# Recognition of YehT by a Helical Minibinder

The surface covered by this 86-residue minibinder lies on YehT, a two-component response regulator of the Enterobacteriaceae. It is assembled from strands, loops and short stretches of helix, and is rich in arginine. All structures and outcomes described here were predicted by computation, and none was measured in an assay.

Target sequence: MRQERSKQDVSLLPENQQALKFIPCTGHSRIYLLQMKDVAFVSSRMSGVYVTSHEGKEGFTELTLRTLESRTPLLRCHRQYLVNLAHLQEIRLEDNGQAELILRNGLTVPVSRRYLKSLKEAIGL

Starting binder sequence: NSEEEELLSDLDEEDLEEDEEEDKEYFEEMKQNIIFIKESLKNMPESEREKMWRKAMKRYKDFFEDFFPGDEGSYEELEKYMEELQ

Predicted complex (target, then binder):
């Protein structure tokens, strides 16, 4: 990314790079294009990178978390997760400083303490 | 509401030290997982093992870079470890 950012909204995309409007996903005997508005979150695992739709369906993608973070409006909230703030309903804070994101469809996504500051800034805190 | 912002905003030194220790533990766990991957390949015909090893390690490097973005030192250490086990 470019040099330092101000403390404003970190959900803004970096400079006009080739922004992705969809994420190519692989399912059984098909490749499908998941539109960004339909993406709930992305998770990186040892077996690969998986994209979960707003309906809760999961698909495999050949893209890396780093590529998705740099070319989409998805926000890094954990070492292994990107989240779509458009689907965020609630941030649940725990006594130990940990947090969970509650999405509008009821799914949850973890927040690492190191990403909490940038998440707070992204939602206007 | 500045009081809510203060309550929500700061990681103290103890929290940061805990995060760093968790990172070190997870890095060591990642190295152990490489051993498990190598052991799982022993059940394959020898002619396929090297190809499958390279494929698995490439995917694992991508996972590592997603988990520890920009940590070139740890990445290099992981690569050397993979080469030693190959």
């Amino acid at each position: 990314m470019r040099q330092e950012r101000s403390k404003q909204d970190v959900s803004l995309l970096p400079e006009n790079q080739q922004a992705l409007k969809f994420i190519p996903c692989t399912g059984h005997s098909r490749i499908y294009l998941l539109q960004m508005k339909d993406v709930a979150f992305v998770s990186s695992r040892m077996s690969g990178v998986y994209v979960t739709s707003h309906e809760g369906k999961e698909g495999f993608t050949e893209l890396t978390l780093r590529t998705l973070e740099s070319r989409t409006p998805l926000l890094r909230c954990h070492r292994q997760y990107l989240v779509n703030l458009a689907h965020l309903q609630e941030i649940r804070l725990e006594d130990n400083g940990q947090a969970e994101l509650i999405l509008r469809n009821g799914l949850t996504v973890p927040v690492s303490r190191r990403y909490l500051k940038s998440l707070k800034e992204a939602i206007g805190l | 509401n500045s009081e809510e912002e203060e309550l929500l905003s700061d990681l103290d030194e103890e929290d940061l030290e805990e995060d760093e220790e968790e990172d070190k533990e997870y890095f060591e766990e990642m190295k152990q997982n490489i051993i498990f991957i190598k052991e799982s390949l022993k059940n394959m015909p020898e002619s396929e093992r090297e190809k499958m090893w390279r494929k698995a390690m490439k995917r694992y490097k991508d996972f590592f870079e997603d988990f520890f973005p920009g940590d070139e030192g740890s990445y290099e250490e992981l690569e050397k470890y993979m080469e030693e086990l190959q």

In the starting model, the binder's third helix lay across the target's Ser44 to Ser47 segment and reached Arg66 and Arg79. Acidic residues of its second helix faced the target's Arg79, Arg113 and Arg114. Each mutant was made from the current lead, initially the starting design, and compared with it.

## 1. Phe63Leu

In simulations of the complex, the Phe63Leu mutant was predicted to bind less favorably than the current lead. Phe63, on the binder's third helix, had rested against the target's Ser44, Arg45, Met46 and Gln80. The mutant could not be placed reliably, suggesting that, among these particular neighbors, leucine did not replace the ring's broad contact.

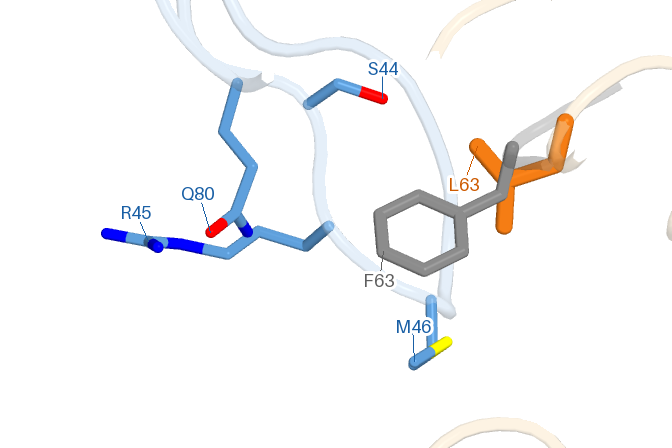
Phe63Leu beside the target's Ser44, Arg45, Met46 and Gln80, with the old side chain gray, the new one orange and target residues blue. Here and below, any dashes link polar atoms that lie close in one sampled model; some don't hold up in repeat predictions, and the text doesn't count them.

## 2. Leu8Asp

With Leu8Asp, the predicted association seemed to hold. Leu8, on the first helix, had touched the target's Leu93 and Lys120, whereas aspartate found no lasting partner. That nonpolar contact apparently contributed little, and the lead was unchanged.

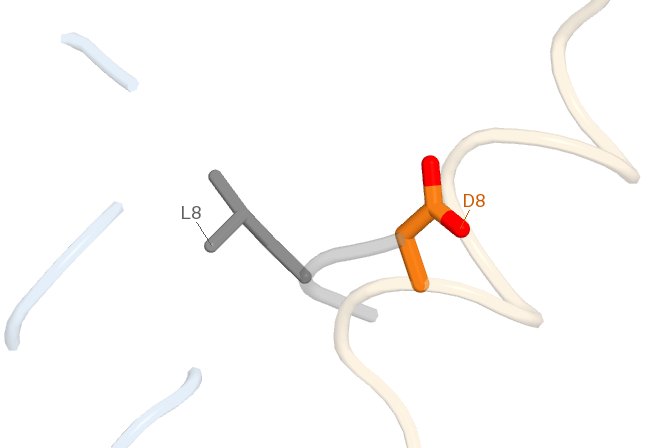
Leu8Asp, with the old binder laid onto the new pose and no target residue near enough to draw.

## 3. Asn33His and Pro69Glu

Together, Asn33His and Pro69Glu weakened predicted binding. Asn33, on the second helix, had lain against the target's Met46, while Pro69, in a loop, grazed its Arg76 and Arg79. The mutant's position was uncertain. A bulkier residue beside Met46 or the loss of proline's rigidity could have been responsible.

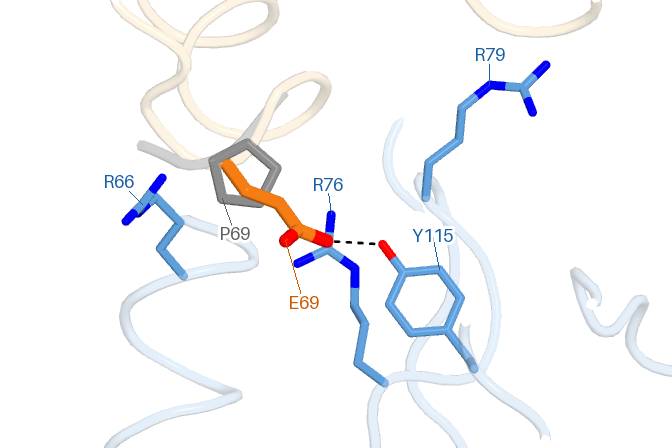
Pro69Glu near the target's Arg66, Arg76, Arg79 and Tyr115.

## 4. Glu22Gln and Phe63Leu

The mutant combining Glu22Gln and Phe63Leu was, as modelled, seemingly a weaker binder, and its placement was unresolved. Glu22, on the second helix, had only brushed the target's Arg113. Since Phe63Leu alone had fared similarly, there was no need to blame the lost charge.

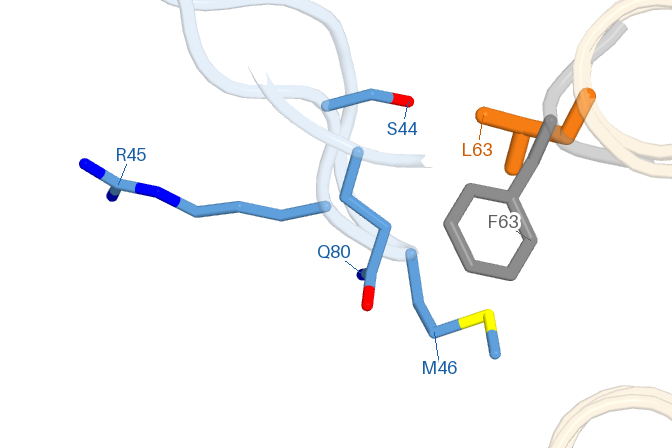
Phe63Leu with the target's Ser44, Arg45, Met46 and Gln80.

## 5. Glu18Met and Asp66Glu

Set against the current lead, Glu18Met with Asp66Glu was predicted to be far weaker. The binder's Glu18 had formed a salt bridge with the target's Arg113. Its Asp66, on the third helix, had paired with the target's Arg66 and hydrogen-bonded to Ser44 and the backbone of Leu65 and Arg66.

No dependable pose emerged. Glutamate keeps the charge but adds a methylene, which may have misaligned this network, although methionine's inability to form a salt bridge could also have mattered.

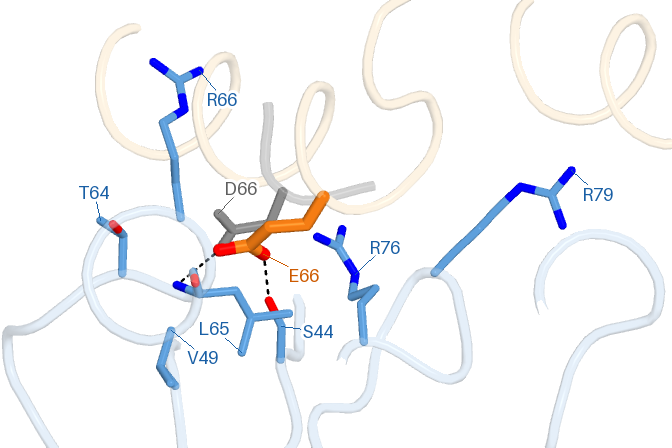
Asp66Glu among the target's Ser44, Val49, Thr64, Leu65, Arg66, Arg76 and Arg79.

## 6. Leu11Glu and Phe63Met

With Leu11Glu and Phe63Met, the computed hold on the target was looser. Leu11, in a binder loop, had leaned on the target's Arg113, and Phe63 had covered the patch around its Met46. The substitutions exchanged a nonpolar group for a charge and a ring for a flexible chain. With no clear pose, their effects could not be separated.

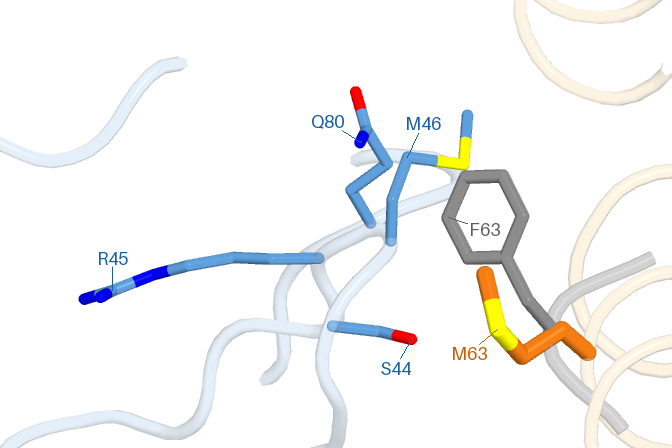
Phe63Met facing the target's Ser44, Arg45, Met46 and Gln80.

## 7. Arg59His

The Arg59His mutant was computed to bind far less favorably than the current lead and had no well-defined pose. From the third helix, Arg59 had lain against the target's Ser47 and hydrogen-bonded to its backbone. Histidine, shorter and mostly uncharged, probably lacked the necessary reach.

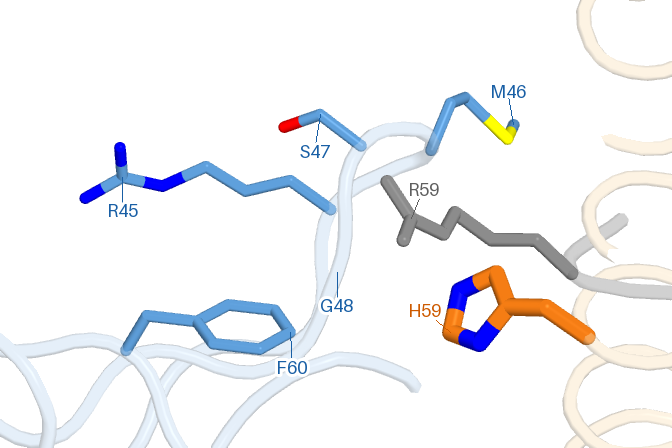
Arg59His near the target's Arg45, Met46, Ser47, Gly48 and Phe60.

## 8. Leu11Phe and Phe67Arg

With Leu11Phe and Phe67Arg, the modelled association seemed to deteriorate sharply. Leu11 had contacted the target's Arg113. Phe67, on the third helix, had nestled against the target's Arg79 and Gln80, with a backbone hydrogen bond to Arg79. The mutant could not be positioned with assurance. Repulsion between arginines was a plausible cause, but the added bulk at position 11 could not be excluded.

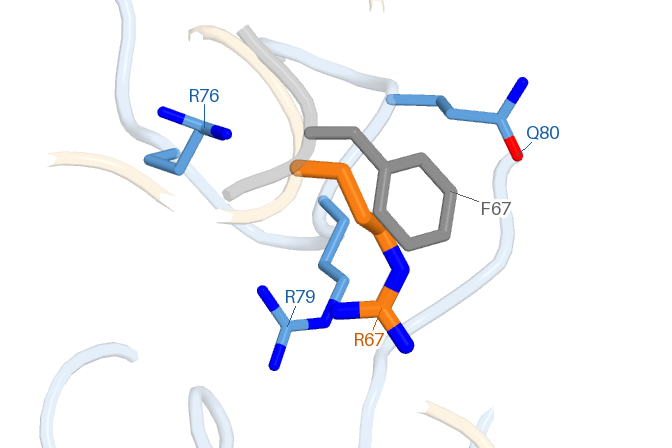
Phe67Arg by the target's Arg76, Arg79 and Gln80, with the mutant laid onto the earlier design's pose.

## 9. Asp19Leu and Tyr60Gln

Asp19Leu and Tyr60Gln together improved predicted binding. On the second helix, Asp19's salt bridge with the target's Arg113 gave way to leucine packing on Arg114, whose long side chain offers nonpolar surface. On the third, Tyr60's packing on the target's Met46 was replaced by a hydrogen bond from glutamine to that residue's backbone.

The binder's Leu7, Leu8 and Ser9 also gained contacts with the target's Tyr115, Arg114 and Lys117, respectively, while Arg59 lost its bond to the target's Ser47. Neither substitution could be credited alone, and both were carried forward in the new lead.

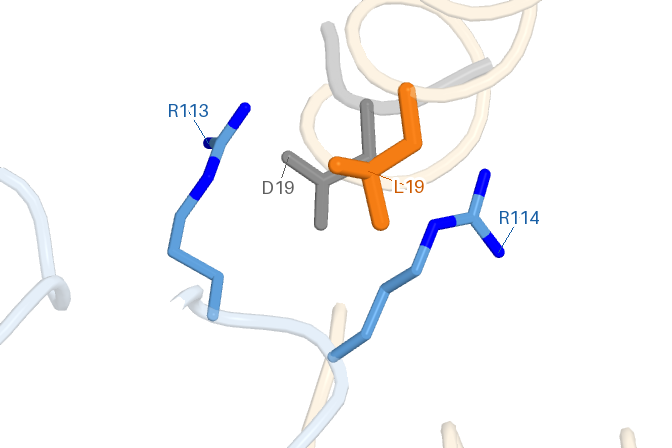
Asp19Leu beside the target's Arg113 and Arg114.

## 10. Glu29Trp

The modelled Glu29Trp mutant was seemingly a weaker binder than the current lead. Glu29, on the second helix, had scarcely reached the target's Met46, whereas tryptophan packed against it. The added contact did not explain the decline.

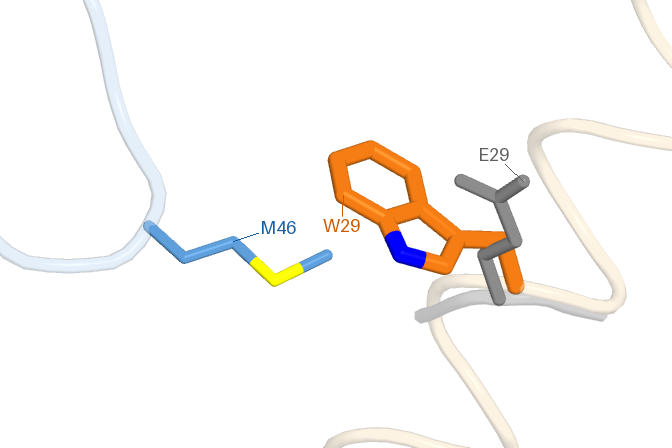
Glu29Trp next to the target's Met46.

## 11. Leu19Phe and Gln60His

Compared with the current lead, Leu19Phe with Gln60His was computed to be weaker. Phe19 still packed on the target's Arg114 and added a backbone hydrogen bond, but His60 merely rested on the target's Met46, without glutamine's bond. The binder's Tyr26 gained contact with the target's Arg79, while Leu7, Ser9 and Glu22 lost their interactions. The rings may have altered how the helices sat.

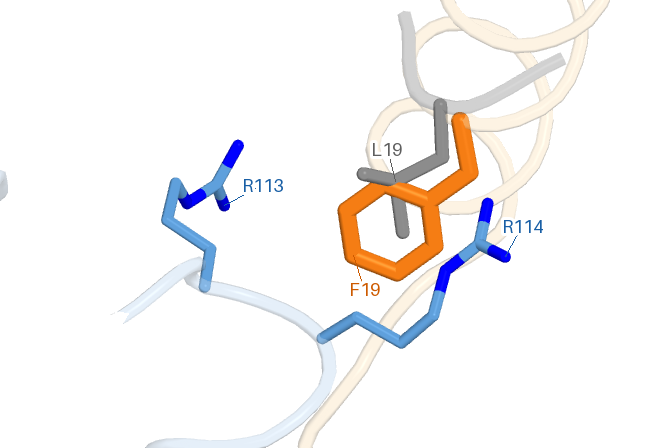
Leu19Phe with the target's Arg113 and Arg114, the old binder laid onto the new pose.

## 12. Asp23Ala and Phe63Ala

With Asp23Ala and Phe63Ala, the predicted grip was looser than the lead's. Asp23, on the second helix, had formed salt bridges with the target's Arg79 and Arg114, and alanine kept no stable contact. Ala63 only skimmed the target's Arg45, where phenylalanine had covered Ser44 to Met46. New salt bridges from the binder's Glu14 and Glu22 apparently did not compensate, and its Leu8, Ser9 and Asp10 lost contacts too.

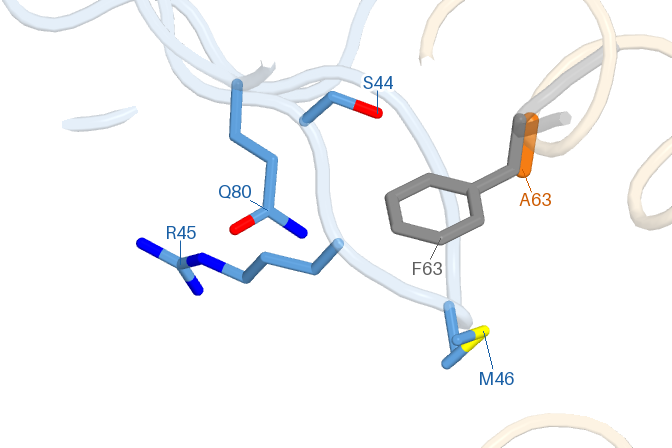
Phe63Ala opposite the target's Ser44, Arg45, Met46 and Gln80.

## 13. Phe63Leu

In simulations, the Phe63Leu mutant was now predicted to bind far more favorably than the current lead. Phenylalanine had packed on the target's Ser44, Arg45 and Met46, whereas leucine settled against Met46 and Gly48. The binder's Leu11 and Tyr26 gained contact with the target's Arg113 and Met46, respectively, and Arg59 gave up its interactions with the target's Ser44, Arg45 and Gly48.

This mutant became the lead. The same substitution had been unfavorable in the starting design, so its value depended on the changes at positions 19 and 60. Perhaps replacing Tyr60, one helical turn away, had let leucine fit differently around the target's Met46.

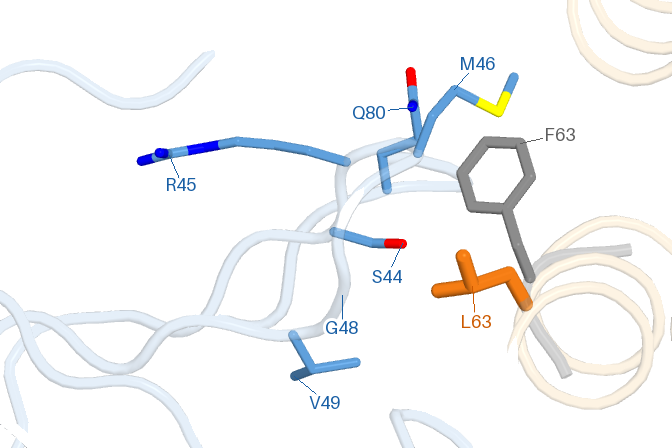
Phe63Leu among the target's Ser44, Arg45, Met46, Gly48, Val49 and Gln80.

## 14. Tyr26Arg

With Tyr26Arg, the predicted association seemed to deteriorate greatly, and the pose became doubtful. Tyr26, on the second helix, had lain against the target's Met46. Arginine removed an aromatic face suited to methionine and brought positive charge toward a basic surface, and either change may have been costly.

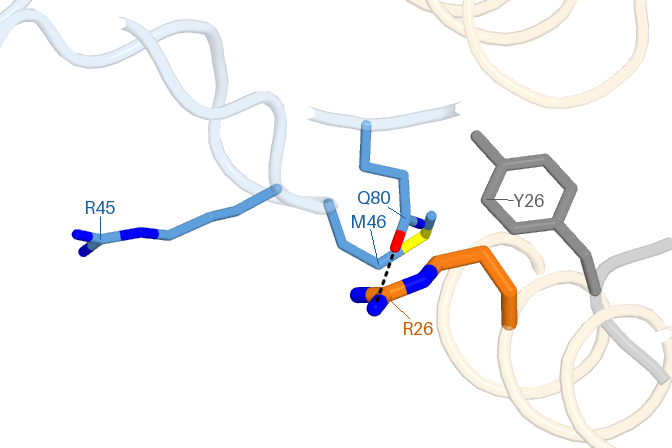
Tyr26Arg near the target's Arg45, Met46 and Gln80.

## 15. Tyr26Phe and Glu65Ser

Tyr26Phe with Glu65Ser greatly weakened computed binding. Phe26 retained contact with the target's Met46 and extended to Arg79 and Gln80. On the third helix, however, Ser65 hardly met the target's Arg66, with which glutamate had formed a salt bridge. The binder's Ser9 and Leu63 also lost contacts, although Phe67 gained one. The missing salt bridge was a likely cause, but tyrosine's hydroxyl may also have mattered.

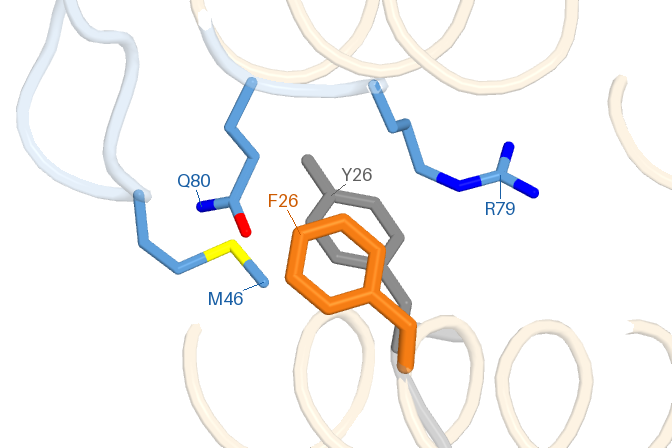
Tyr26Phe with the target's Met46, Arg79 and Gln80.

## 16. Asp23Val

As modelled, the Asp23Val mutant was seemingly a much weaker binder. Valine could not replace Asp23's salt bridges with the target's Arg79 and Arg114, and made no persistent contact. The binder's Glu4, Leu7 and Leu8 lost interactions with the target's Arg114 and Tyr115, while Glu14 and Glu18 gained others nearby. Aspartate therefore appeared to secure this part of the interface.

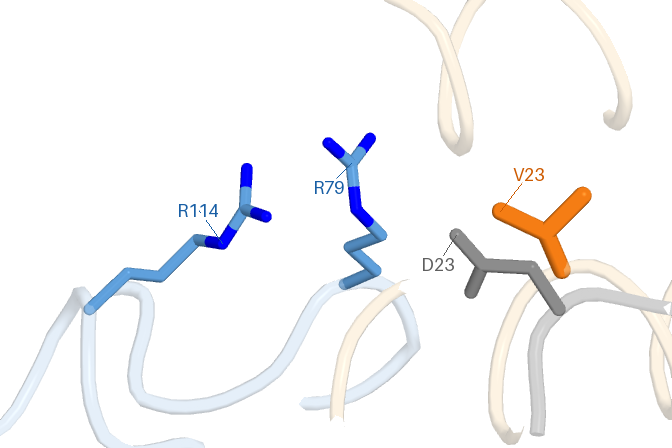
Asp23Val facing the target's Arg79 and Arg114.

## What the target wants from a binder

The best design was mutant 13, carrying Asp19Leu, Tyr60Gln and Phe63Leu. It was predicted to bind far better than the starting design, with a confidently modelled interface.

Final binder sequence: NSEEEELLSDLDEEDLEELEEEDKEYFEEMKQNIIFIKESLKNMPESEREKMWRKAMKRQKDLFEDFFPGDEGSYEELEKYMEELQ

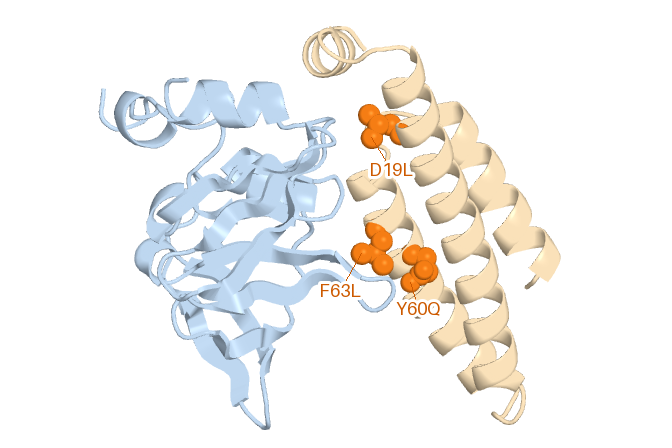
The final complex, with the target pale blue, the binder pale orange and side chains that differ from the start as orange spheres.

The predictions favored acidic side chains facing the target's arginines. The clearest case was the binder's Asp23, between the target's Arg79 and Arg114. The binder's Glu65 and Asp66 at the target's Arg66, and its Glu18 at Arg113, also seemed worth keeping, though they were changed only in pairs. The same qualification applied to nonpolar packing by the binder's Leu19 on the target's Arg114 and Phe67 on Arg79.

Around the target's Met46, the models favored the binder's aromatic Tyr26, a hydrogen-bonding Gln60 and a compact Leu63, the last only once Leu19 and Gln60 were present. They also favored the long Arg59, which finally met the target's Phe60 and Glu62. They disfavored a nonpolar residue at binder position 23, arginine at 26, tryptophan at 29 and histidine at 59.